# Designing a minibinder for an actinomycete NUDIX hydrolase

The site on this NUDIX hydrolase from Actinomycetes poses a mixed chemical problem. An exposed strand offers backbone hydrogen bonds, but its side chains place greasy leucine and isoleucine right beside charged lysine and arginine. A binder has to displace water from this surface while accommodating both kinds of chemistry.

Target sequence: MNREKIHQAKNFALYSESFSTPKSGEIRKISYVDQPGVAIAVPILQDGSIMLVEQWRPLIGQTLLECPGGKVEKGETPEMGLRRELSEEVGLRPATLRPLGHFYSSVGASTERIHCFVATDFSSADRSVKDKERITLKKFKEAELLDILRTTILPDGKTQIALTSYFSSKGI

Starting minibinder, 74 residues: MEIYVPGNDDEDGVLLTIDFEDKETGNKFTVEVYKDPEDPDGIVAVIVSANDVEYAKKMLREIYGEDVKIAIVR

Folding the sequences together gives this model.
Amino acid sequence: MNREKIHQAKNFALYSESFSTPKSGEIRKISYVDQPGVAIAVPILQDGSIMLVEQWRPLIGQTLLECPGGKVEKGETPEMGLRRELSEEVGLRPATLRPLGHFYSSVGASTERIHCFVATDFSSADRSVKDKERITLKKFKEAELLDILRTTILPDGKTQIALTSYFSSKGI
Amino acid sequence: MEIYVPGNDDEDGVLLTIDFEDKETGNKFTVEVYKDPEDPDGIVAVIVSANDVEYAKKMLREIYGEDVKIAIVR
């Protein structure tokens, strides 16, 4: 298989690559975006409440309710990246990260893999927070959040999947 | 633990501002997080507004640990 870089942008690279199909041997040429992985957390307080953040999303001009997290950097495991992002953006240091699994965000067009974790047992964190950051944290009771998930779909799909996976892991 | 209101270093030392809302109770507060000048690994959480200051203190201890330093702006 030959992989050809078509374009390099700040945050991704666009590639063209040919693949053989397993059964027929047919060759398919696919253009796709190569992106780093992402790790996100479902943060659980000791009383079982869930903390979410509000994130401004310029591409759609809206602020969305999201699980906190971010991109996994070169040389990091998903767990390492998540711990760094939680500390830098929210000031959180969970002692425990329990994996929920991963999924592909748009598998026909992108290599992006999103890793989901439950984060618990918070303590004081070292501070390497970006200067002058302002965040909004919202605390939800489990029942309140379950009601939201049962009556609508959250616009941020990775948050919908992580929360649904968390509740499914508890036998909803 | 309460300490005196930080004086002239609010603008220069703020690491993070958090607007917190509890969707169940309607309690909300705003906190500015500063690096602890006496502990390079620690923080000082300054409550700049709250509709229930005791709730805000309790939540900050749950988020950052029981030993977090908390200050209040009058």
């Amino acid at each position: 298989m030959n992989r050809e870089k078509i374009h390099q942008a700040k945050n991704f690279a666009l590639y063209s690559e040919s693949f053989s199909t397993p059964k027929s041997g047919e060759i398919r040429k696919i253009s796709y975006v190569d992106q780093p992985g992402v790790a996100i957390a479902v943060p659980i307080l000791q009383d079982g409440s869930i903390m979410l953040v509000e994130q401004w999303r310029p591409l759609i001009g809206q602020t969305l309710l999201e699980c906190p997290g971010g991109k996994v950097e070169k040389g990091e495991t998903p767990e390492m990246g998540l711990r760094r992002e939680l500390s830098e953006e929210v000031g959180l240091r969970p002692a425990t990260l329990r994996p929920l699994g991963h999924f592909y965000s748009s598998v026909g067009a992108s290599t992006e893999r999103i890793h989901c974790f439950v984060a618990t047992d918070f303590s004081s964190a070292d501070r390497s927070v970006k200067d002058k950051e302002r965040i909004t944290l919202k605390k939800f009771k489990e029942a309140e959040l379950l009601d939201i998930l049962r009556t609508t779909i959250l616009p941020d799909g990775k948050t919908q999947i992580a929360l649904t996976s968390y509740f499914s892991s508890k036998g909803i | 633990m309460e300490i005196y209101v930080p004086g002239n270093d609010d603008e220069d030392g703020v690491l993070l501002t958090i607007d917190f809302e509890d969707k169940e109770t309607g309690n909300k507060f705003t906190v500015e997080v500063y690096k602890d000048p006496e502990d390079p690994d620690g923080i000082v959480a300054v409550i700049v507004s709250a509709n229930d200051v005791e709730y805000a203190k309790k939540m900050l201890r749950e988020i950052y640990g029981e030993d977090v330093k908390i200050a209040i702006v009058r």

In the starting design, the binder's first strand pairs with the target strand from E133 to K139, and a binder helix lies alongside, near target M51 and V90. All structures and effects on binding here are computed rather than measured. Each trial alters the best design so far and is compared with it.

## Trial 1: I63K

I63, in the binder's helix, rests against target M51. How is binding affected by I63K?

Prediction: Negatively, and by a wide margin. No reliable bound arrangement emerges. The likely trouble is that lysine brings a charge to a nonpolar patch, where little compensates for the water it must shed.

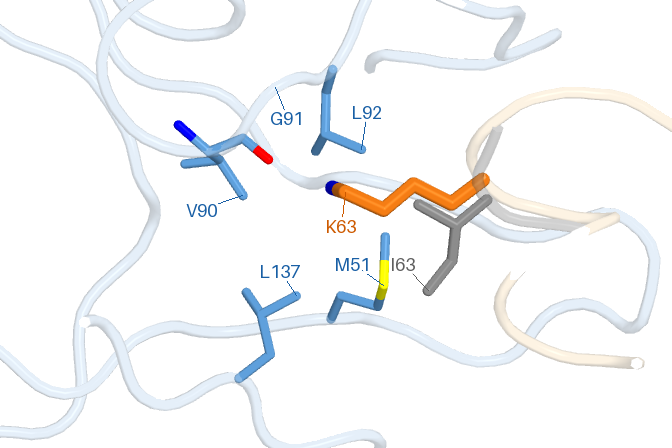
I63K overlaid on the earlier pose, with the old side chain gray, the new one orange, and target M51, V90, G91, L92 and L137 blue. Throughout, dashed lines are the polar contacts of just the one model drawn; the text follows the consensus of the predictions, so the two can differ.

## Trial 2: F20T

F20, in the binder's first strand, lies against target L137 and K139. Is it true that F20T would impair recognition of the target?

Prediction: True, recognition is expected to suffer badly. The variant cannot be placed with confidence. Small, polar threonine probably cannot cover the leucine and the lysine's hydrocarbon stem as the ring does.

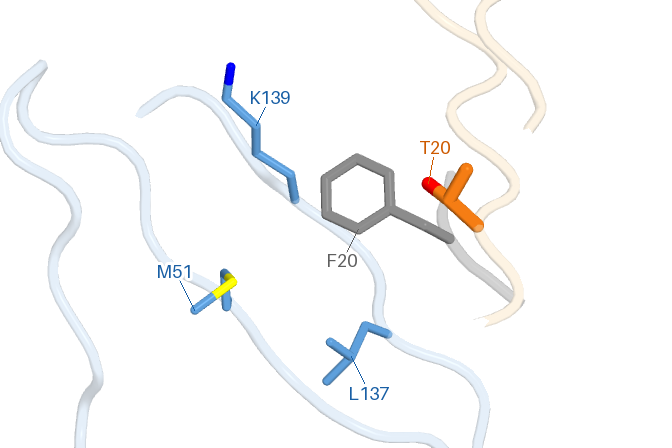
F20T overlaid on the earlier pose, with target M51, L137 and K139.

## Trial 3: L15F, D22P and I63L

Binder L15 touches target V129, binder D22 forms a salt bridge with target K139, and binder I63 meets target M51. Would L15F, D22P and I63L together be a gain or a loss for binding?

Prediction: A large loss, leaving the modelled contacts uncertain. Proline removes a charge and may distort the strand's end, but the blame cannot be assigned to any one change.

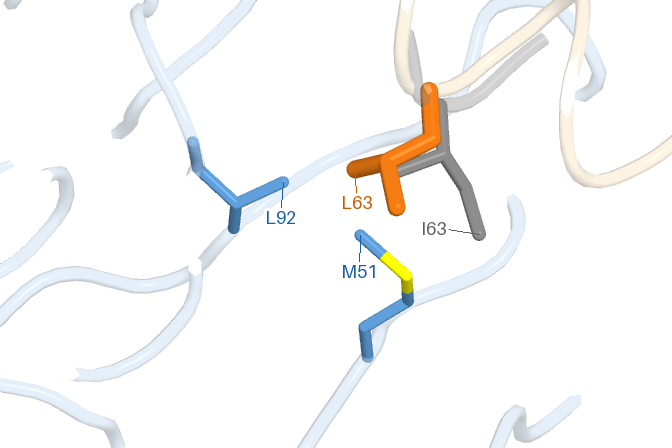
I63L overlaid on the earlier pose, with target M51 and L92.

## Trial 4: F20H

Histidine replaces the binder's phenyl ring beside target L137 and K139. Is F20H affinity-enhancing, affinity-reducing or affinity-neutral?

Prediction: Strongly affinity-reducing, with no dependable computed complex. Histidine is aromatic, but smaller and more polar. Together with F20T, this suggests that the position needs nonpolar bulk.

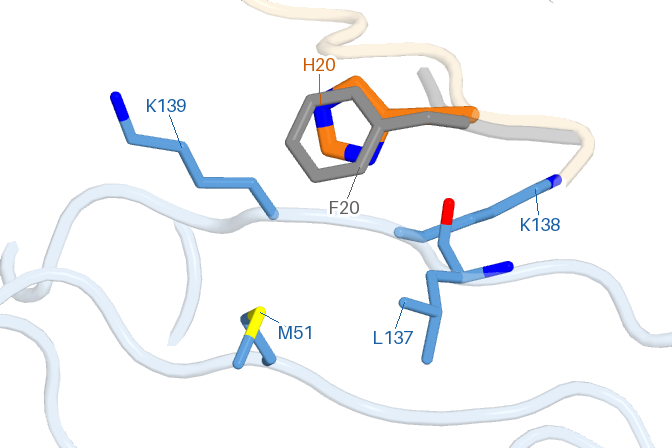
F20H overlaid on the earlier pose, with target M51, L137, K138 and K139.

## Trial 5: D19E

Binder D19 pairs its backbone with target I135 and L137, touches target T136 and forms a salt bridge with target R134. Is the D19E variant likely to gain or lose affinity?

Prediction: Likely to lose a great deal. Its new contacts are unresolved. Since the charge is unchanged, glutamate's extra methylene may put the carboxylate in the wrong place or crowd the paired strands.

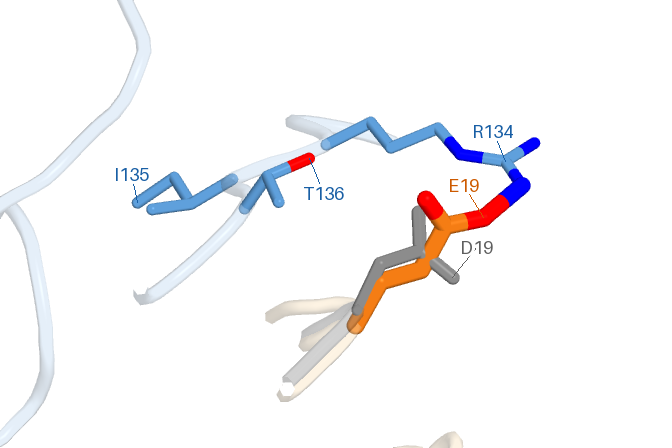
D19E with target R134, I135 and T136.

## Trial 6: E21W, E24D and E62R

Binder E21 and E24 form salt bridges with target K138 and K141, respectively, while E62 in the binder's helix sits near the similarly charged target D47. With E21W, E24D and E62R, does the variant gain or lose affinity relative to the best design so far?

Prediction: It loses much of its expected affinity and finds no convincing position on the target. Trading a salt bridge for bulky tryptophan could contribute, though the changes are not tested separately here.

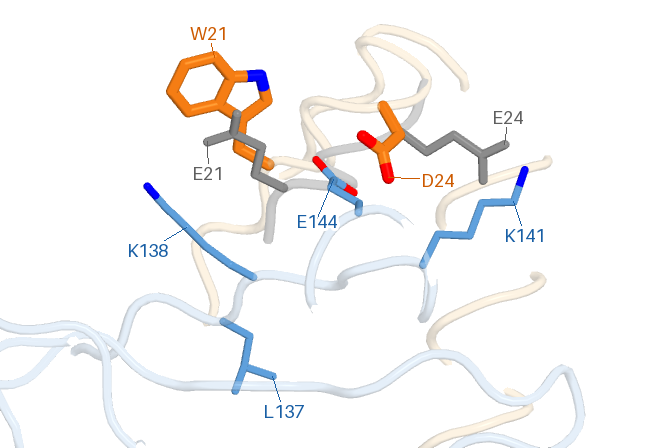
E21W and E24D overlaid on the earlier pose, with target L137, K138, K141 and E144.

## Trial 7: T17V, Y64N and D67N

Binder T17 pairs with the backbone of target E133 and I135. Binder Y64, in the helix, hydrogen-bonds to the backbone of target V90 and S124, while binder loop residue D67 has no lasting contact. How do T17V, Y64N and D67N affect binding?

Prediction: Very negatively, and the modelled placement is unreliable. Asparagine probably cannot match tyrosine's reach, although the other changes may share the cost.

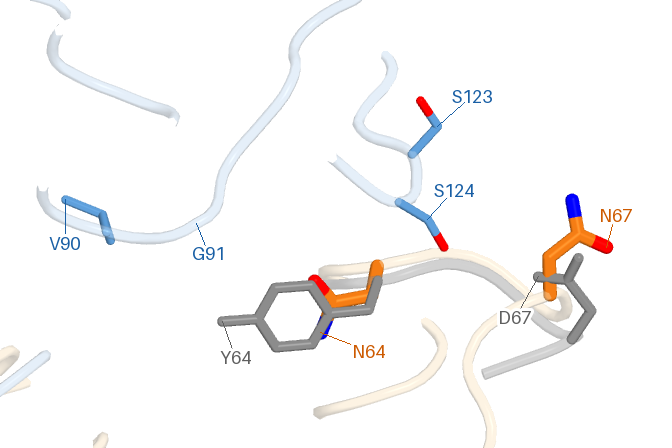
Y64N and D67N overlaid on the earlier pose, with target V90, G91, S123 and S124.

## Trial 8: E24P

E24, in the loop after the binder's first strand, pairs its charge with target K141. Suppose someone claims that E24P would impair recognition. Is that true?

Prediction: True, recognition is expected to weaken. The bound geometry is uncertain. Proline cannot form the salt bridge and restricts the backbone, and either could account for the decline.

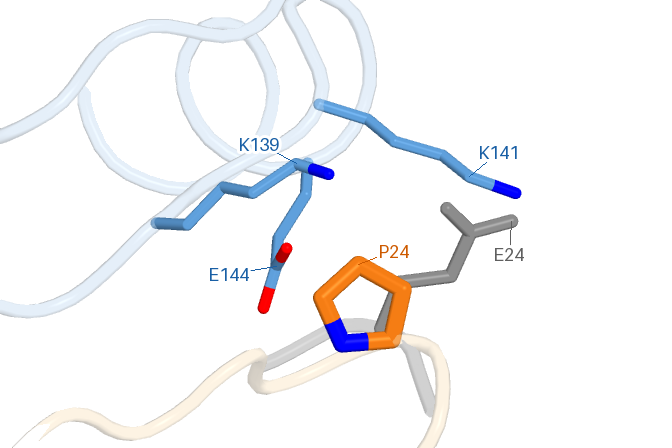
E24P with target K139, K141 and E144.

## Trial 9: Y64E

Besides its hydrogen bonds to target V90 and S124, binder Y64 lies against target G91. Would Y64E be a gain or a loss for binding?

Prediction: A heavy loss, with no trustworthy modelled interface. Glutamate has no ring to lay over the glycine and, when charged, cannot donate a hydrogen bond to a backbone carbonyl. Both shortcomings plausibly matter.

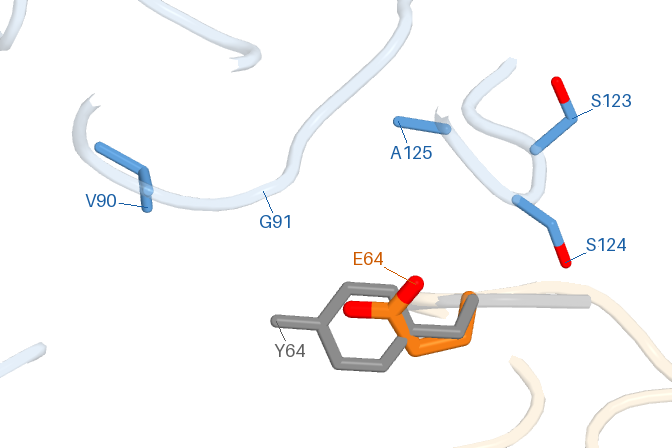
Y64E overlaid on the earlier pose, with target V90, G91, S123, S124 and A125.

## Trial 10: V14I, D19L and D22E

Binder loop residue V14 grazes target K132, while binder D19 and D22 form salt bridges with target R134 and K139, respectively. How would you categorise V14I, D19L and D22E together: affinity-enhancing, affinity-reducing or affinity-neutral?

Prediction: Sharply affinity-reducing, with no settled computed pose. Leucine gives up the charge pairing with the target's arginine, a reasonable suspect that this combination cannot isolate.

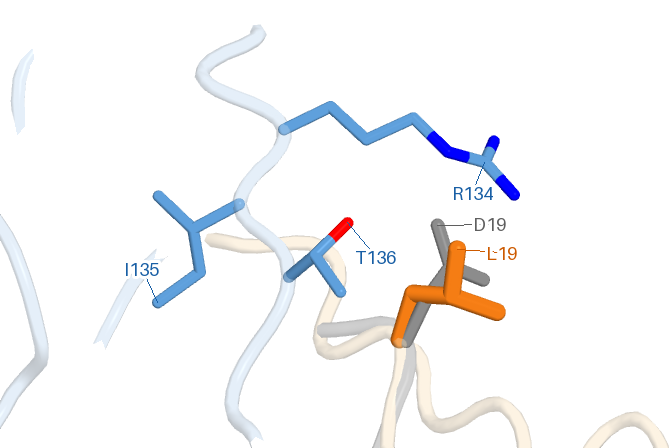
D19L overlaid on the earlier pose, with target R134, I135 and T136.

## Trial 11: D19S

Small, neutral serine replaces the binder aspartate facing target R134. Is D19S likely to gain or lose affinity?

Prediction: Likely to lose affinity, though less severely than D19E. Its contacts cannot be read reliably. The variants at this position suggest that both length and charge count: serine stays short, glutamate stays negative, and only aspartate does both.

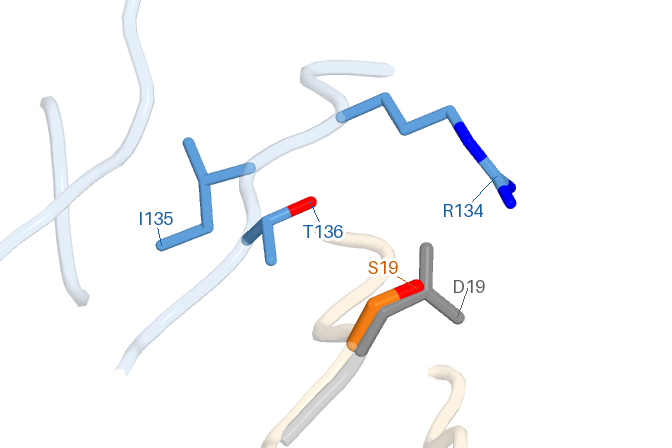
D19S with target R134, I135 and T136.

## Trial 12: I63M

Methionine replaces the branched isoleucine through which the binder's helix touches target M51. Does I63M gain or lose affinity compared with the best design so far?

Prediction: It gains predicted affinity. Binder M63 keeps the contact with target M51 and also reaches target L92 and L137. A flexible, unbranched chain seems to fit this patch, provided it is nonpolar, as the contrast with lysine suggests. I63M is carried forward.

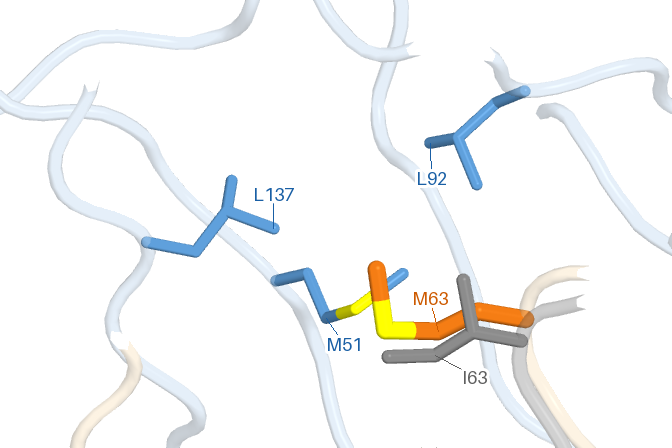
I63M with target M51, L92 and L137.

## Trial 13: D10M, E24P and G65H

In the binder's loops, D10 has no stable target contact, E24 forms a salt bridge with target K141, and G65 brushes target S123. What do D10M, E24P and G65H do to binding?

Prediction: They greatly weaken modelled binding. Binder M10 still has no steady partner, H65 just reaches target S124, and P24 touches target K141 and E144 without a salt bridge. Elsewhere, binder D22 loses its salt bridge to target K139, and binder L16 and Y64 lose contact with target E89 and G91. E24P is unfavorable alone and probably contributes, but may not explain everything.

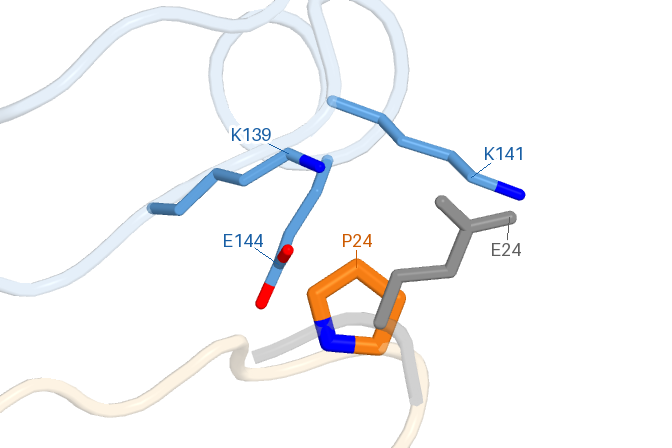
E24P with target K139, K141 and E144.

## Trial 14: E24W

Tryptophan replaces the binder glutamate paired with target K141. Would it be true to say that E24W impairs recognition?

Prediction: True, and the expected damage is severe. No credible bound structure results. As with proline, the negative charge disappears, and a large ring appears to be no substitute beside this lysine.

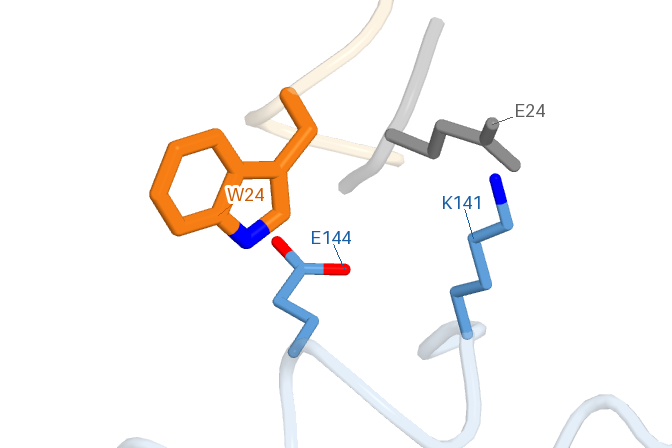
E24W overlaid on the earlier pose, with target K141 and E144.

## Trial 15: K23M

Binder loop residue K23 lies along target K138, K139 and F140, with its positive charge close to that of K138. Would K23M be a gain or a loss for binding?

Prediction: A gain in computed binding. Binder M23 retains the packing and the backbone hydrogen bond to target K139, so relief of charge repulsion is the likely benefit. Binder I43 also meets target S124, although binder E21 loses its salt bridge to target K138 and binder D22 its packing against target K139. K23M is kept alongside I63M.

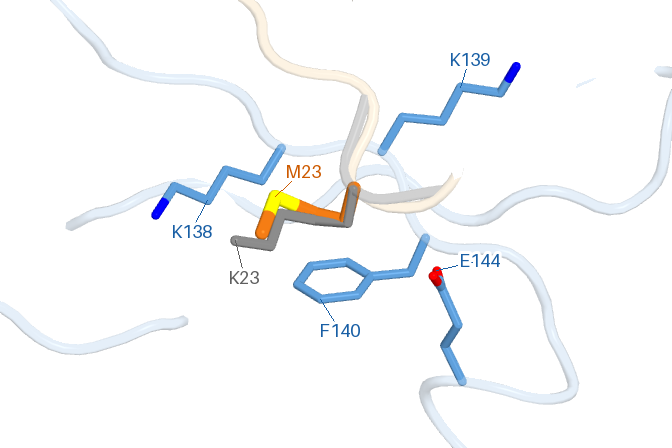
K23M with target K138, K139, F140 and E144.

## Trial 16: E24D, F29M and K35R

Binder E24 has its salt bridge to target K141 and a backbone hydrogen bond to target E144. In the binder's second strand, F29 makes no persistent target contact and K35 only skims target R127. Is the combination of E24D, F29M and K35R affinity-enhancing, affinity-reducing or affinity-neutral?

Prediction: Affinity-enhancing, as modelled. Binder D24 preserves both interactions, despite lying near the negative charge of target E144. Binder R35 hydrogen-bonds to the backbone of target R127, binder M29 remains uninvolved, and binder L16 loses contact with target E89. The arginine's new bond may help, but no change can be credited alone. All three are carried forward.

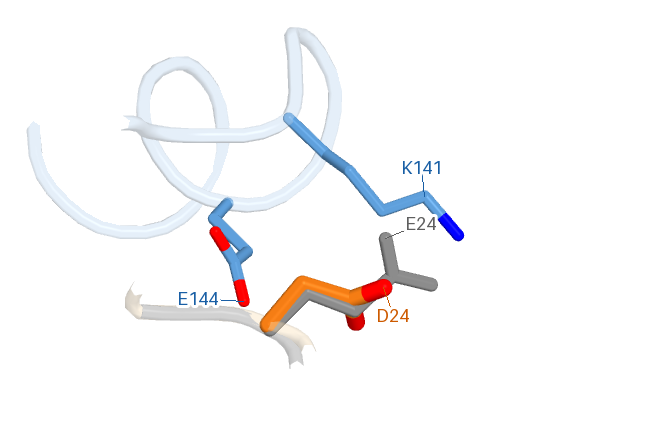
E24D with target K141 and E144.

## Trial 17: T17S, M23W and Y55N

Binder T17 pairs with the target strand and touches target R134, binder M23 rests on target K138 through F140, and Y55 in the binder's helix lightly contacts target K139. Is a variant with T17S, M23W and Y55N likely to gain or lose affinity?

Prediction: Likely to lose substantially. With no well-defined complex, contacts cannot explain why. Tryptophan may be too bulky here, or the other changes may unsettle the binder's strand and helix. None is retained.

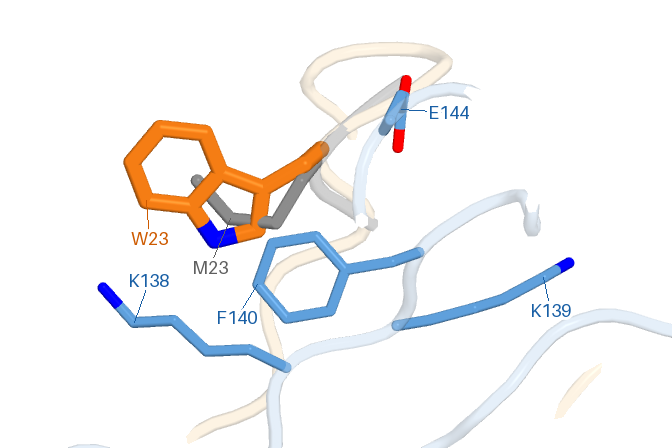
M23W overlaid on the earlier pose, with target K138, K139, F140 and E144.

## The resulting design

The best design overall carries K23M, E24D, F29M, K35R and I63M, and is predicted to bind far better than the starting design, with a confidently modelled interface.

Final sequence: MEIYVPGNDDEDGVLLTIDFEDMDTGNKMTVEVYRDPEDPDGIVAVIVSANDVEYAKKMLREMYGEDVKIAIVR

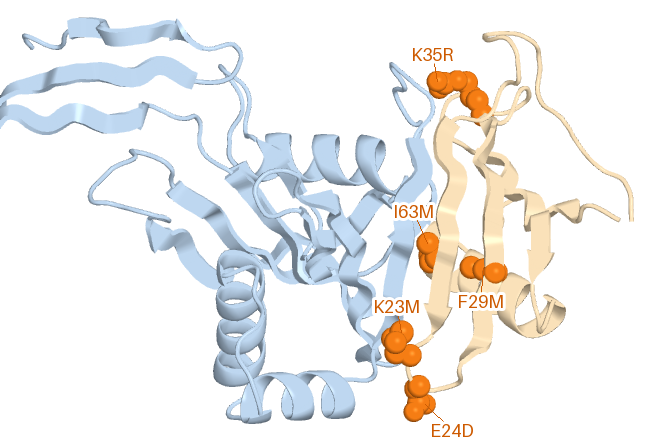
The whole final complex, with the target pale blue, the binder pale orange, and side chains that differ from the start as orange spheres.

## What this target wants from a binder

The predictions favor a binder strand whose positions 17, 19 and 21, followed by loop position 23, make backbone hydrogen bonds along target E133 to K139. Nonpolar side chains support this pairing: binder L16, I18 and F20 together cover target V90, I135 and L137, while binder L15 meets target V129.

They also favor acids opposite the target's positive charges. In the final model, binder D12, D19, E21, D22 and D24 form salt bridges with target K132, R134, K138, K139 and K141, respectively. Binder position 19 prefers aspartate among the residues tried, whereas position 24 accepts either acid. At binder position 23, methionine offers packing without repelling target K138.

On the binder's helix, the predictions favor flexible, nonpolar M63 against target M51 and L92, and Y64 for its ring and its hydrogen bond to target V90. Binder R35 adds a bond to the backbone of target R127, though its separate value is untested.

The changes to avoid, by these predictions, are a charge at binder position 63 or 64, a smaller polar residue at 20, a longer or neutral side chain at 19, and proline or tryptophan at 24.